A nanobody against the strand edges of TonB

The binder covered two neighboring stretches of TonB from Gammaproteobacteria: a short strand with its flanking loops, and the strand at the C-terminal end of the chain. Both offered exposed backbone for hydrogen bonding, among a mixture of aliphatic and charged side chains.

Target sequence: MKNNNTAPARTAPSTSTAAAKPTVTAPSGPRAISRVQPSYPARAQALRIEGTVRVKFDVSPDGRIDNLQILSAQPANMFEREVKSAMRRWRYEQGRPGTGVTMTIKFRLNGVEIN

Starting nanobody (VHH) sequence: QVQLQESGGGLVQAGGSLRLSCAASGSTSNINIMGWYRQAPGKEREFVAGIARNRFINYADSVKGRFTISRDNAKNTVYLQMNSLKPEDTAVYYCAVALGTNGNTIIIDERNYNYWGQGTQVTVSS

A model of the two together, with the target as the first chain:
Amino acid sequence: MKNNNTAPARTAPSTSTAAAKPTVTAPSGPRAISRVQPSYPARAQALRIEGTVRVKFDVSPDGRIDNLQILSAQPANMFEREVKSAMRRWRYEQGRPGTGVTMTIKFRLNGVEIN
Amino acid sequence: QVQLQESGGGLVQAGGSLRLSCAASGSTSNINIMGWYRQAPGKEREFVAGIARNRFINYADSVKGRFTISRDNAKNTVYLQMNSLKPEDTAVYYCAVALGTNGNTIIIDERNYNYWGQGTQVTVSS
């Protein structure tokens, strides 16, 4: 019996994959979806004290804040608790993690301002 | 149900100033956040500034210290005062509003804005 050329019957179906990867101009960093406003502390409100808190944090892949640090607070020991409380409720876009994000939160009597 | 009309765009020399306005009309009682986005040719649309009904304010880093957002709730109008303009501020500026049930949250992701204006061109010449 002649040994027929074993046909490559196992020719896998060709798959056409159009994976075009354009050059990405990456936007920096995580993208916020929502930021809960920090409450004005009652004592600071009553004394008409304004202040500034600078923070540093990471954004996890699930869009939550990790490793929150207070970089500075002026005045000290006045606004930090409210900043931490609000930031636990902040949400960022999932799948866009980042490290070392910094922000300034300004407490003004006429409104809170976030950089 | 909400219509937005921008005004105040134009051509200005670098270092100059412009004031944008955006009036909302229609079913305006549930507007919580009013904001500004901009898009330069060949770039993604980006957040510029936003202000909630209770005056909770956010700015993009690129405009902090130069731009000021404000609103008049009685007129359902948001303003953007743009000072110290630079050529990189050249873009179409869009007004946008987000409806909501409370004023504690600024929504930066453009996907959460319910209504958009048609845009106004700002051109800053060097």
């Amino acid at each position: 019996m002649k040994n027929n050329n074993t046909a490559p019957a196992r020719t896998a179906p060709s798959t056409s994959t159009a994976a075009a990867k354009p050059t990405v101009t990456a936007p920096s960093g995580p993208r916020a979806i929502s930021r809960v406003q920090p409450s004005y502390p009652a004592r600071a409100q009553a004394l008409r004290i304004e202040g500034t808190v600078r923070v540093k944090f990471d954004v996890s892949p699930d869009g939550r804040i990790d490793n929150l640090q207070i970089l500075s607070a002026q005045p000290a020991n006045m606004f930090e608790r409210e900043v931490k409380s609000a930031m636990r409720r902040w949400r960022y876009e999932q799948g866009r993690p980042g490290t070392g994000v910094t922000m300034t939160i300004k407490f003004r009597l006429n409104g809170v301002e976030i950089n | 149900q909400v219509q937005l009309q921008e005004s105040g765009g134009g051509l200005v020399q670098a270092g100059g100033s412009l004031r944008l306005s955006c009036a909302a009309s229609g079913s305006t009682s549930n507007i919580n956040i009013m904001g500004w986005y901009r898009q330069a040719p060949g770039k993604e649309r980006e957040f510029v500034a936003g202000i909630a009904r209770n005056r909770f304010i956010n700015y993009a880093d690129s405009v902090k210290g130069r731009f000021t957002i404000s609103r008049d709730n009685a007129k359902n109008t948001v303003y953007l005062q743009m000072n110290s303009l630079k050529p990189e501020d050249t873009a179409v500026y869009y007004c946008a509003v987000a409806l909501g049930t409370n004023g504690n949250t600024i929504i930066i992701d453009e996907r959460n804005y319910n209504y958009w204006g048609q845009g106004t061109q700002v051109t800053v010449s060097s």

Residues are numbered sequentially along each chain, without an antibody numbering scheme. The structures and binding effects described here were all computed, and experiments might show otherwise.

At the start, the binder's CDR2 paired with the backbone of target V112 and I114, while CDR3 ran along target I33 to Q37. Each mutant was made from the best design so far, called the template, and compared with it.

The first mutant carried N58V in CDR2, where the asparagine had formed a hydrogen bond to target R35. It was predicted to bind better and became the template. The valine packed against target R35 and I114, and the pose shifted, bringing binder I108 against target I33 and giving binder D109 a backbone hydrogen bond to the same residue. Valine favors strand conformations and can rest on both an isoleucine and the aliphatic stem of an arginine, which probably outweighed the polar contact it replaced.

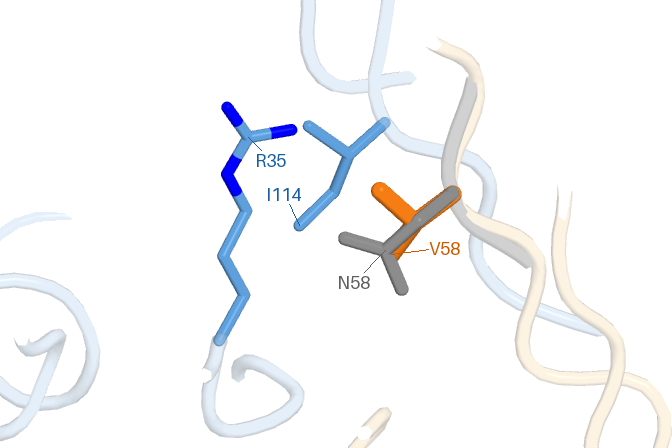
N58V beside target R35 and I114, with the old binder laid onto the new pose; the old side chain is gray, the new one orange and the target's residues blue. Dashes in these pictures mark polar contacts in a single prediction; the text goes by what most predictions agree on, which may be fewer bonds.

Next came R55L/I57R/D109A. Binder R55 had only grazed target N110, G111 and V112. I57 had paired with the backbone of target V112 and I114 and packed on E113, and D109 had made its backbone bond to target I33. The modelled interface improved, and all three edits were carried forward. L55 remained peripheral, R57 kept the strand pairing, and A109 added packing on target I33 to the backbone bond. Alanine plausibly suited that hydrophobic neighbor better than a carboxylate, and arginine brought a positive charge near target E113, but the gain could not be assigned to any one edit.

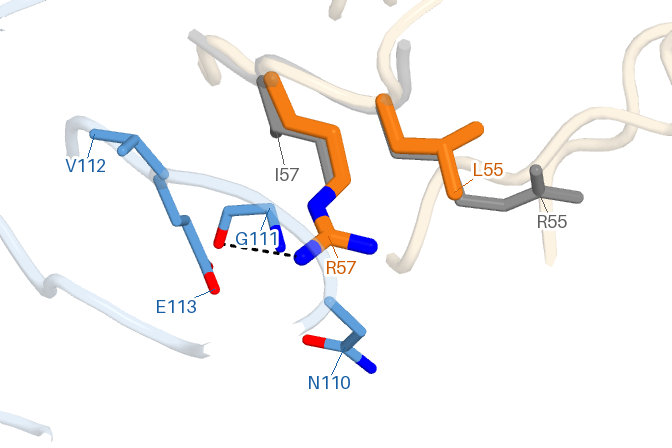
I57R and R55L beside target N110, G111, V112 and E113.

In R57S/N104T/T105M, the binder residues replaced were R57, paired with the target's terminal strand, N104, bonded through its backbone to target Q37, and T105, in light contact with target S34 to V36. The predicted loss was large. No reliable pose emerged, so there were no new contacts to interpret. Both of the paired segments had been altered at once, and either might have been responsible.

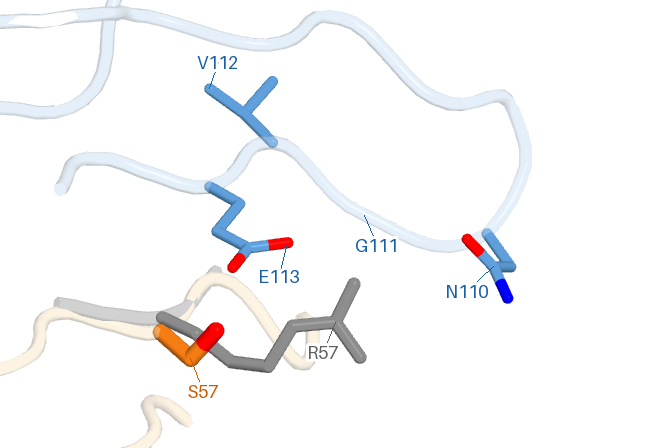
R57S near target N110, G111, V112 and E113, with the mutant laid onto the template's pose.

The mutant R57N/A109V/N112L also changed the strand-pairing arginine, together with the alanine on target I33 and a CDR3 asparagine that just brushed I33. It underperformed badly in silico. Yet N57 kept the backbone bonds and packed on target E113, V109 retained the alanine's contacts, and binder T105 now packed on target V36. L112 made no steady contact with the target. These contacts did not explain the loss.

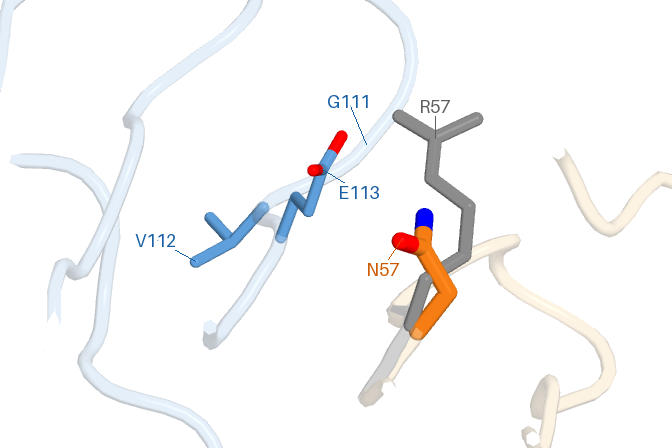
R57N beside target G111, V112 and E113, with the old binder laid onto the new pose.

I106V shortened a CDR3 residue whose backbone was hydrogen bonded to target R35. Predicted binding was essentially unchanged, and the template was retained. The valine kept that bond, while binder F56 gained contact with target P38 and binder V58 lost contact with target I114. Since position 106 acted through its main chain, either β-branched side chain could apparently serve.

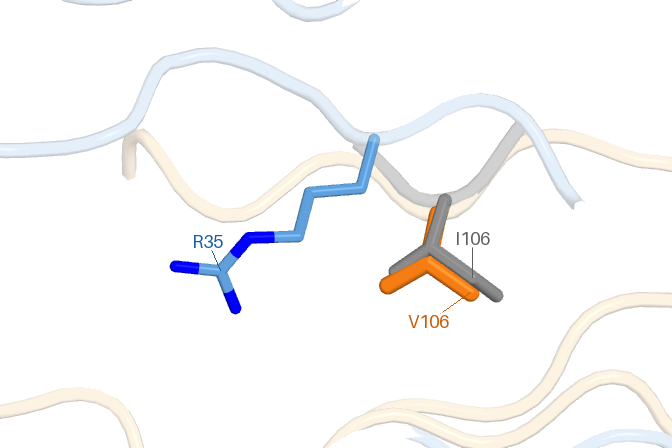
I106V beside target R35.

N112L was then made alone, replacing the binder asparagine at the margin of target I33. This mutant was superior by the score and became the template. The leucine touched I33 just as lightly, so direct contact offered little explanation; an effect on the conformation of CDR3 was possible. The result suggested that the earlier loss with R57N/A109V/N112L came from one or both of the other edits, or from the combination.

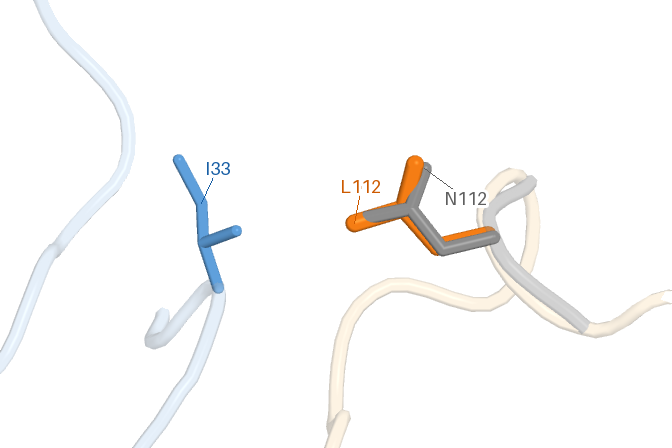
N112L near target I33, with the old binder laid onto the new pose.

L55P placed proline in CDR2, where the leucine had lain loosely against target N110 to V112. The modelled interface deteriorated sharply. The proline's own contacts were similarly faint, but nearby R57 lost two interactions that it made in the current template: a hydrogen bond to the backbone of target N110 and packing on target E113. Proline restricts the main chain and lacks an amide hydrogen, so it may have distorted the turn that positioned the arginine.

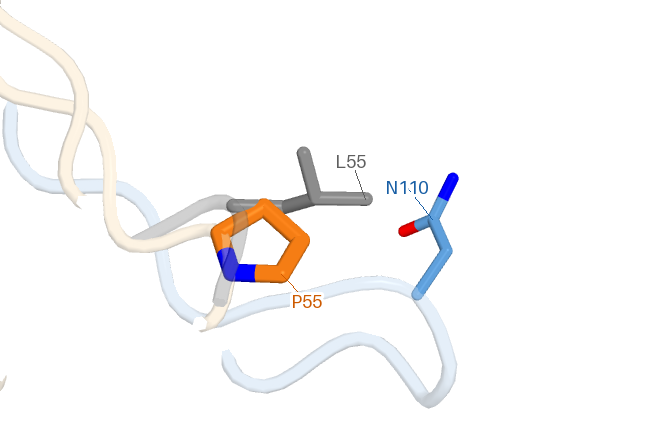
L55P near target N110.

A109Y put an aromatic ring in place of the binder alanine that packed on target I33 and bonded to its backbone. The mutant was predicted to bind far worse. The tyrosine preserved both interactions, but the pose shifted, and the template's salt bridge between binder R111 and target E93 disappeared. The ring was probably too bulky to fit without moving CDR3. A preference for a small side chain would also fit the earlier results with alanine and valine, although both had come with other edits.

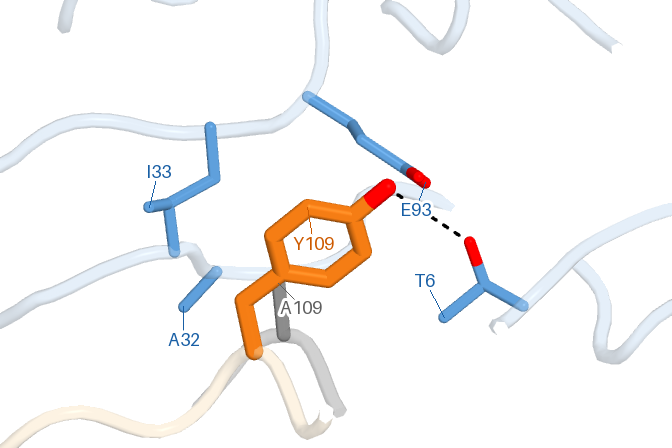
A109Y with target T6, A32, I33 and E93.

F56I/Y59I/E110V replaced both aromatic residues of the binder's CDR2 strand. F56 had packed on target V36, Q37, V112 and I114, while Y59 had packed on target E113 and paired with the backbone of I114. Binder E110 had no lasting target contact. The result was a large predicted loss, and the model could not place the mutant with confidence. Removal of F56 was a plausible cause, because its ring bridged the two target stretches, but that edit was not isolated.

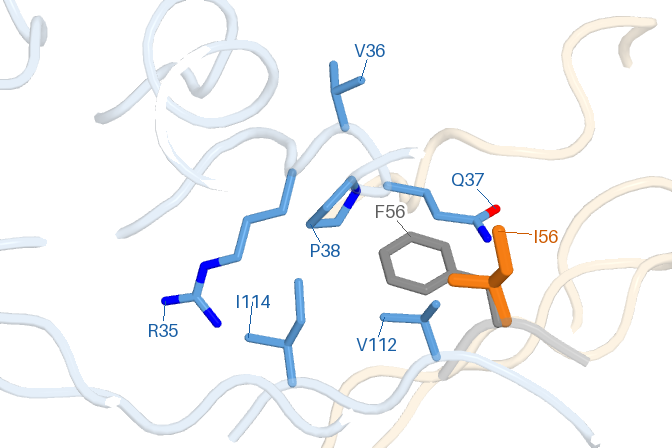
F56I among target R35, V36, Q37, P38, V112 and I114, with the mutant laid onto the template's pose.

The same bridging phenylalanine was changed in F56M/N104S/Y113R, along with binder N104, backbone-bonded to target Q37, and binder Y113, which did not steadily touch the target. This mutant was far inferior by the score, again without a dependable pose. Methionine is hydrophobic but flexible, and may have been a poor substitute for a flat, rigid ring. The two CDR3 edits could also have disturbed their loop.

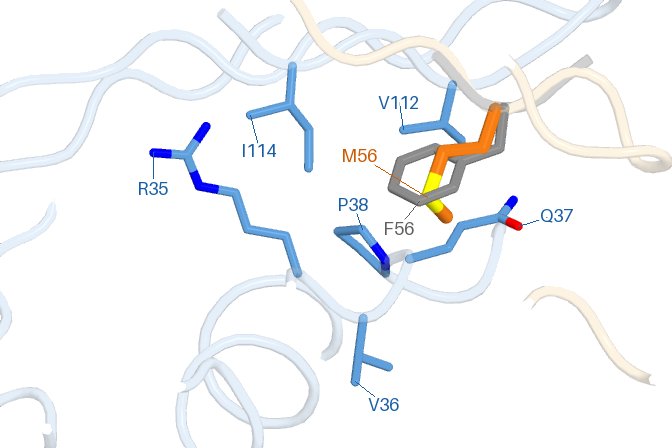
F56M among target R35, V36, Q37, P38, V112 and I114, with the mutant laid onto the template's pose.

R111V exchanged the CDR3 arginine that formed the salt bridge with target E93. Predicted binding fell steeply. The valine only grazed target A32, the pose shifted, and binder R57 lost its hydrogen bond to the backbone of target N110. With neither the reach nor the charge to engage E93, valine probably left the binder without an anchor that had helped to orient the whole interface.

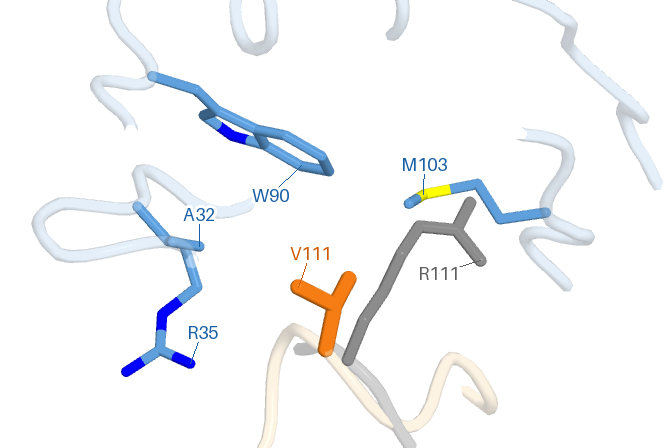
R111V with target A32, R35, W90 and M103, with the old binder laid onto the new pose.

Y59F removed the hydroxyl from the binder tyrosine that lay on target E113 and paired with target I114. The mutant performed about as well as the template in silico and was not adopted. Phenylalanine reproduced both the packing and the backbone pairing, suggesting that the hydroxyl contributed little.

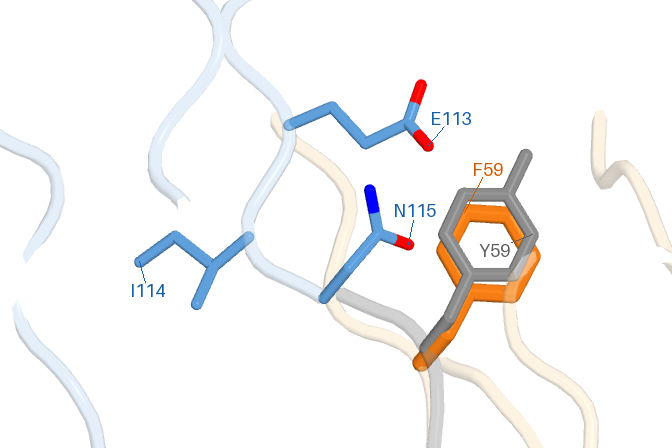
Y59F beside target E113, I114 and N115.

E110Q neutralized a CDR3 glutamate that had no steady partner on the target. The modelled interface neither improved nor deteriorated appreciably, and the template stayed. Glutamine likewise found no partner, so the charge at this position seemed to matter little.

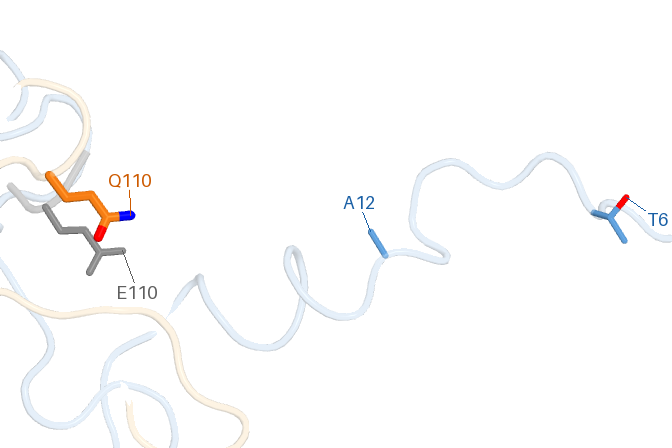
E110Q with target T6 and A12.

F56R/Y59P/I108V altered the binder's bridging ring, the tyrosine on the target's terminal strand, and I108, which packed on target A32 and R35 and bonded to the backbone of I33. A severe loss was predicted, and no credible pose was found. Arginine would have put a charge into a largely hydrophobic site, and proline would probably have disrupted the strand pairing. The effect of shortening I108 could not be separated from these.

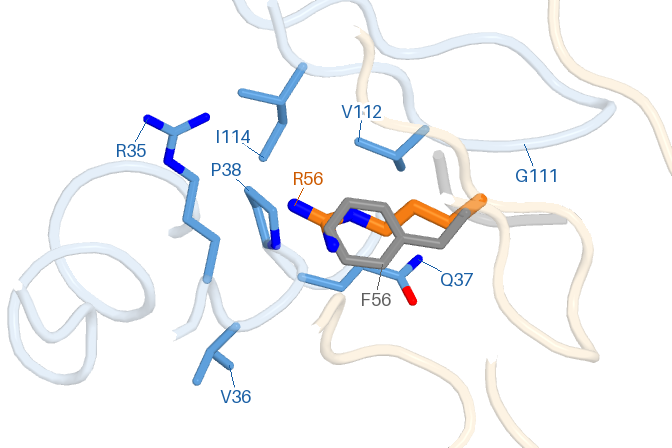
F56R among target R35, V36, Q37, P38, G111, V112 and I114, with the mutant laid onto the template's pose.

R57Y replaced the binder arginine that bonded to the backbone of target N110, paired with V112 and I114, and packed on E113. The mutant was predicted to bind much worse, and its position on the target was unresolved. Tyrosine could in principle have kept the main-chain pairing, which pointed to the side chain as the cause. A rigid, neutral ring probably could not match the arginine's flexible reach or its charge near target E113.

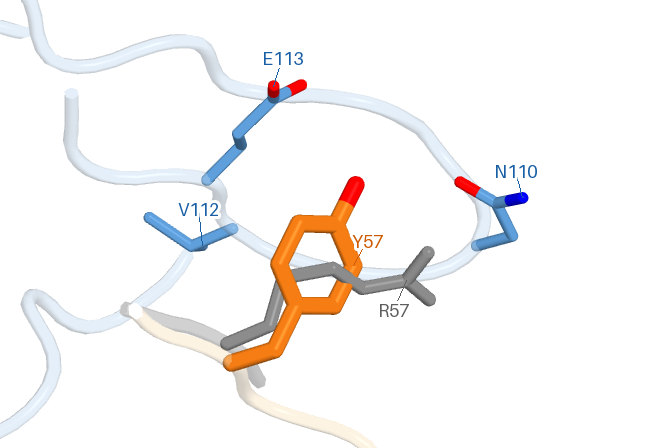
R57Y beside target N110, V112 and E113.

The best design overall carried R55L/I57R/N58V/D109A/N112L. It was predicted to bind far better than the starting nanobody, and its interface was modelled with confidence. Beyond the loop contacts, framework E44 formed a salt bridge with target R31, and framework K64 packed on target N115.

Final nanobody sequence: QVQLQESGGGLVQAGGSLRLSCAASGSTSNINIMGWYRQAPGKEREFVAGIARNLFRVYADSVKGRFTISRDNAKNTVYLQMNSLKPEDTAVYYCAVALGTNGNTIIIAERLYNYWGQGTQVTVSS

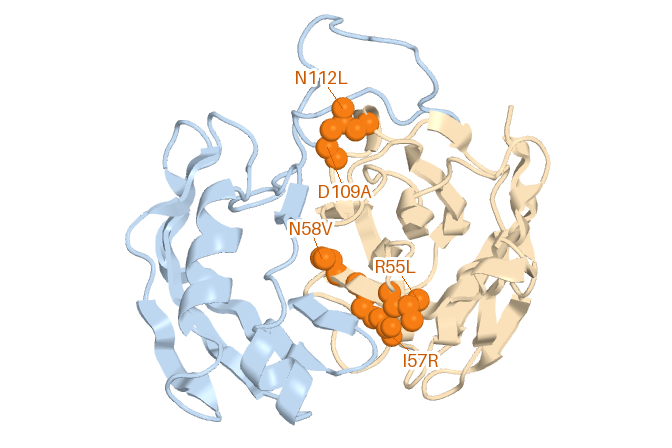
The final complex, with the target in pale blue, the binder in pale orange and the side chains that differ from the start as orange spheres.

The predictions favored a binder that paired with both stretches of TonB backbone: binder positions 57 and 59 with target V112 and I114, and positions 104, 106, 108 and 109 with target Q37, R35 and I33. Between the stretches, they favored valine over asparagine at 58, against target R35 and I114. They also appeared to favor phenylalanine at 56, though it was only ever replaced alongside other residues. Arginine was preferred at 111, opposite target E93, and at 57, near target N110 and E113, although isoleucine had also supported the pairing there. Alanine suited position 109 beside target I33, and leucine outperformed asparagine at 112 for reasons that remained unclear.

Conservative changes were tolerated at binder positions 59 (tyrosine or phenylalanine), 106 (isoleucine or valine) and 110 (glutamate or glutamine). The predictions argued against proline at 55, a bulky ring at 57 or 109, and loss of the long, positively charged side chain at 111.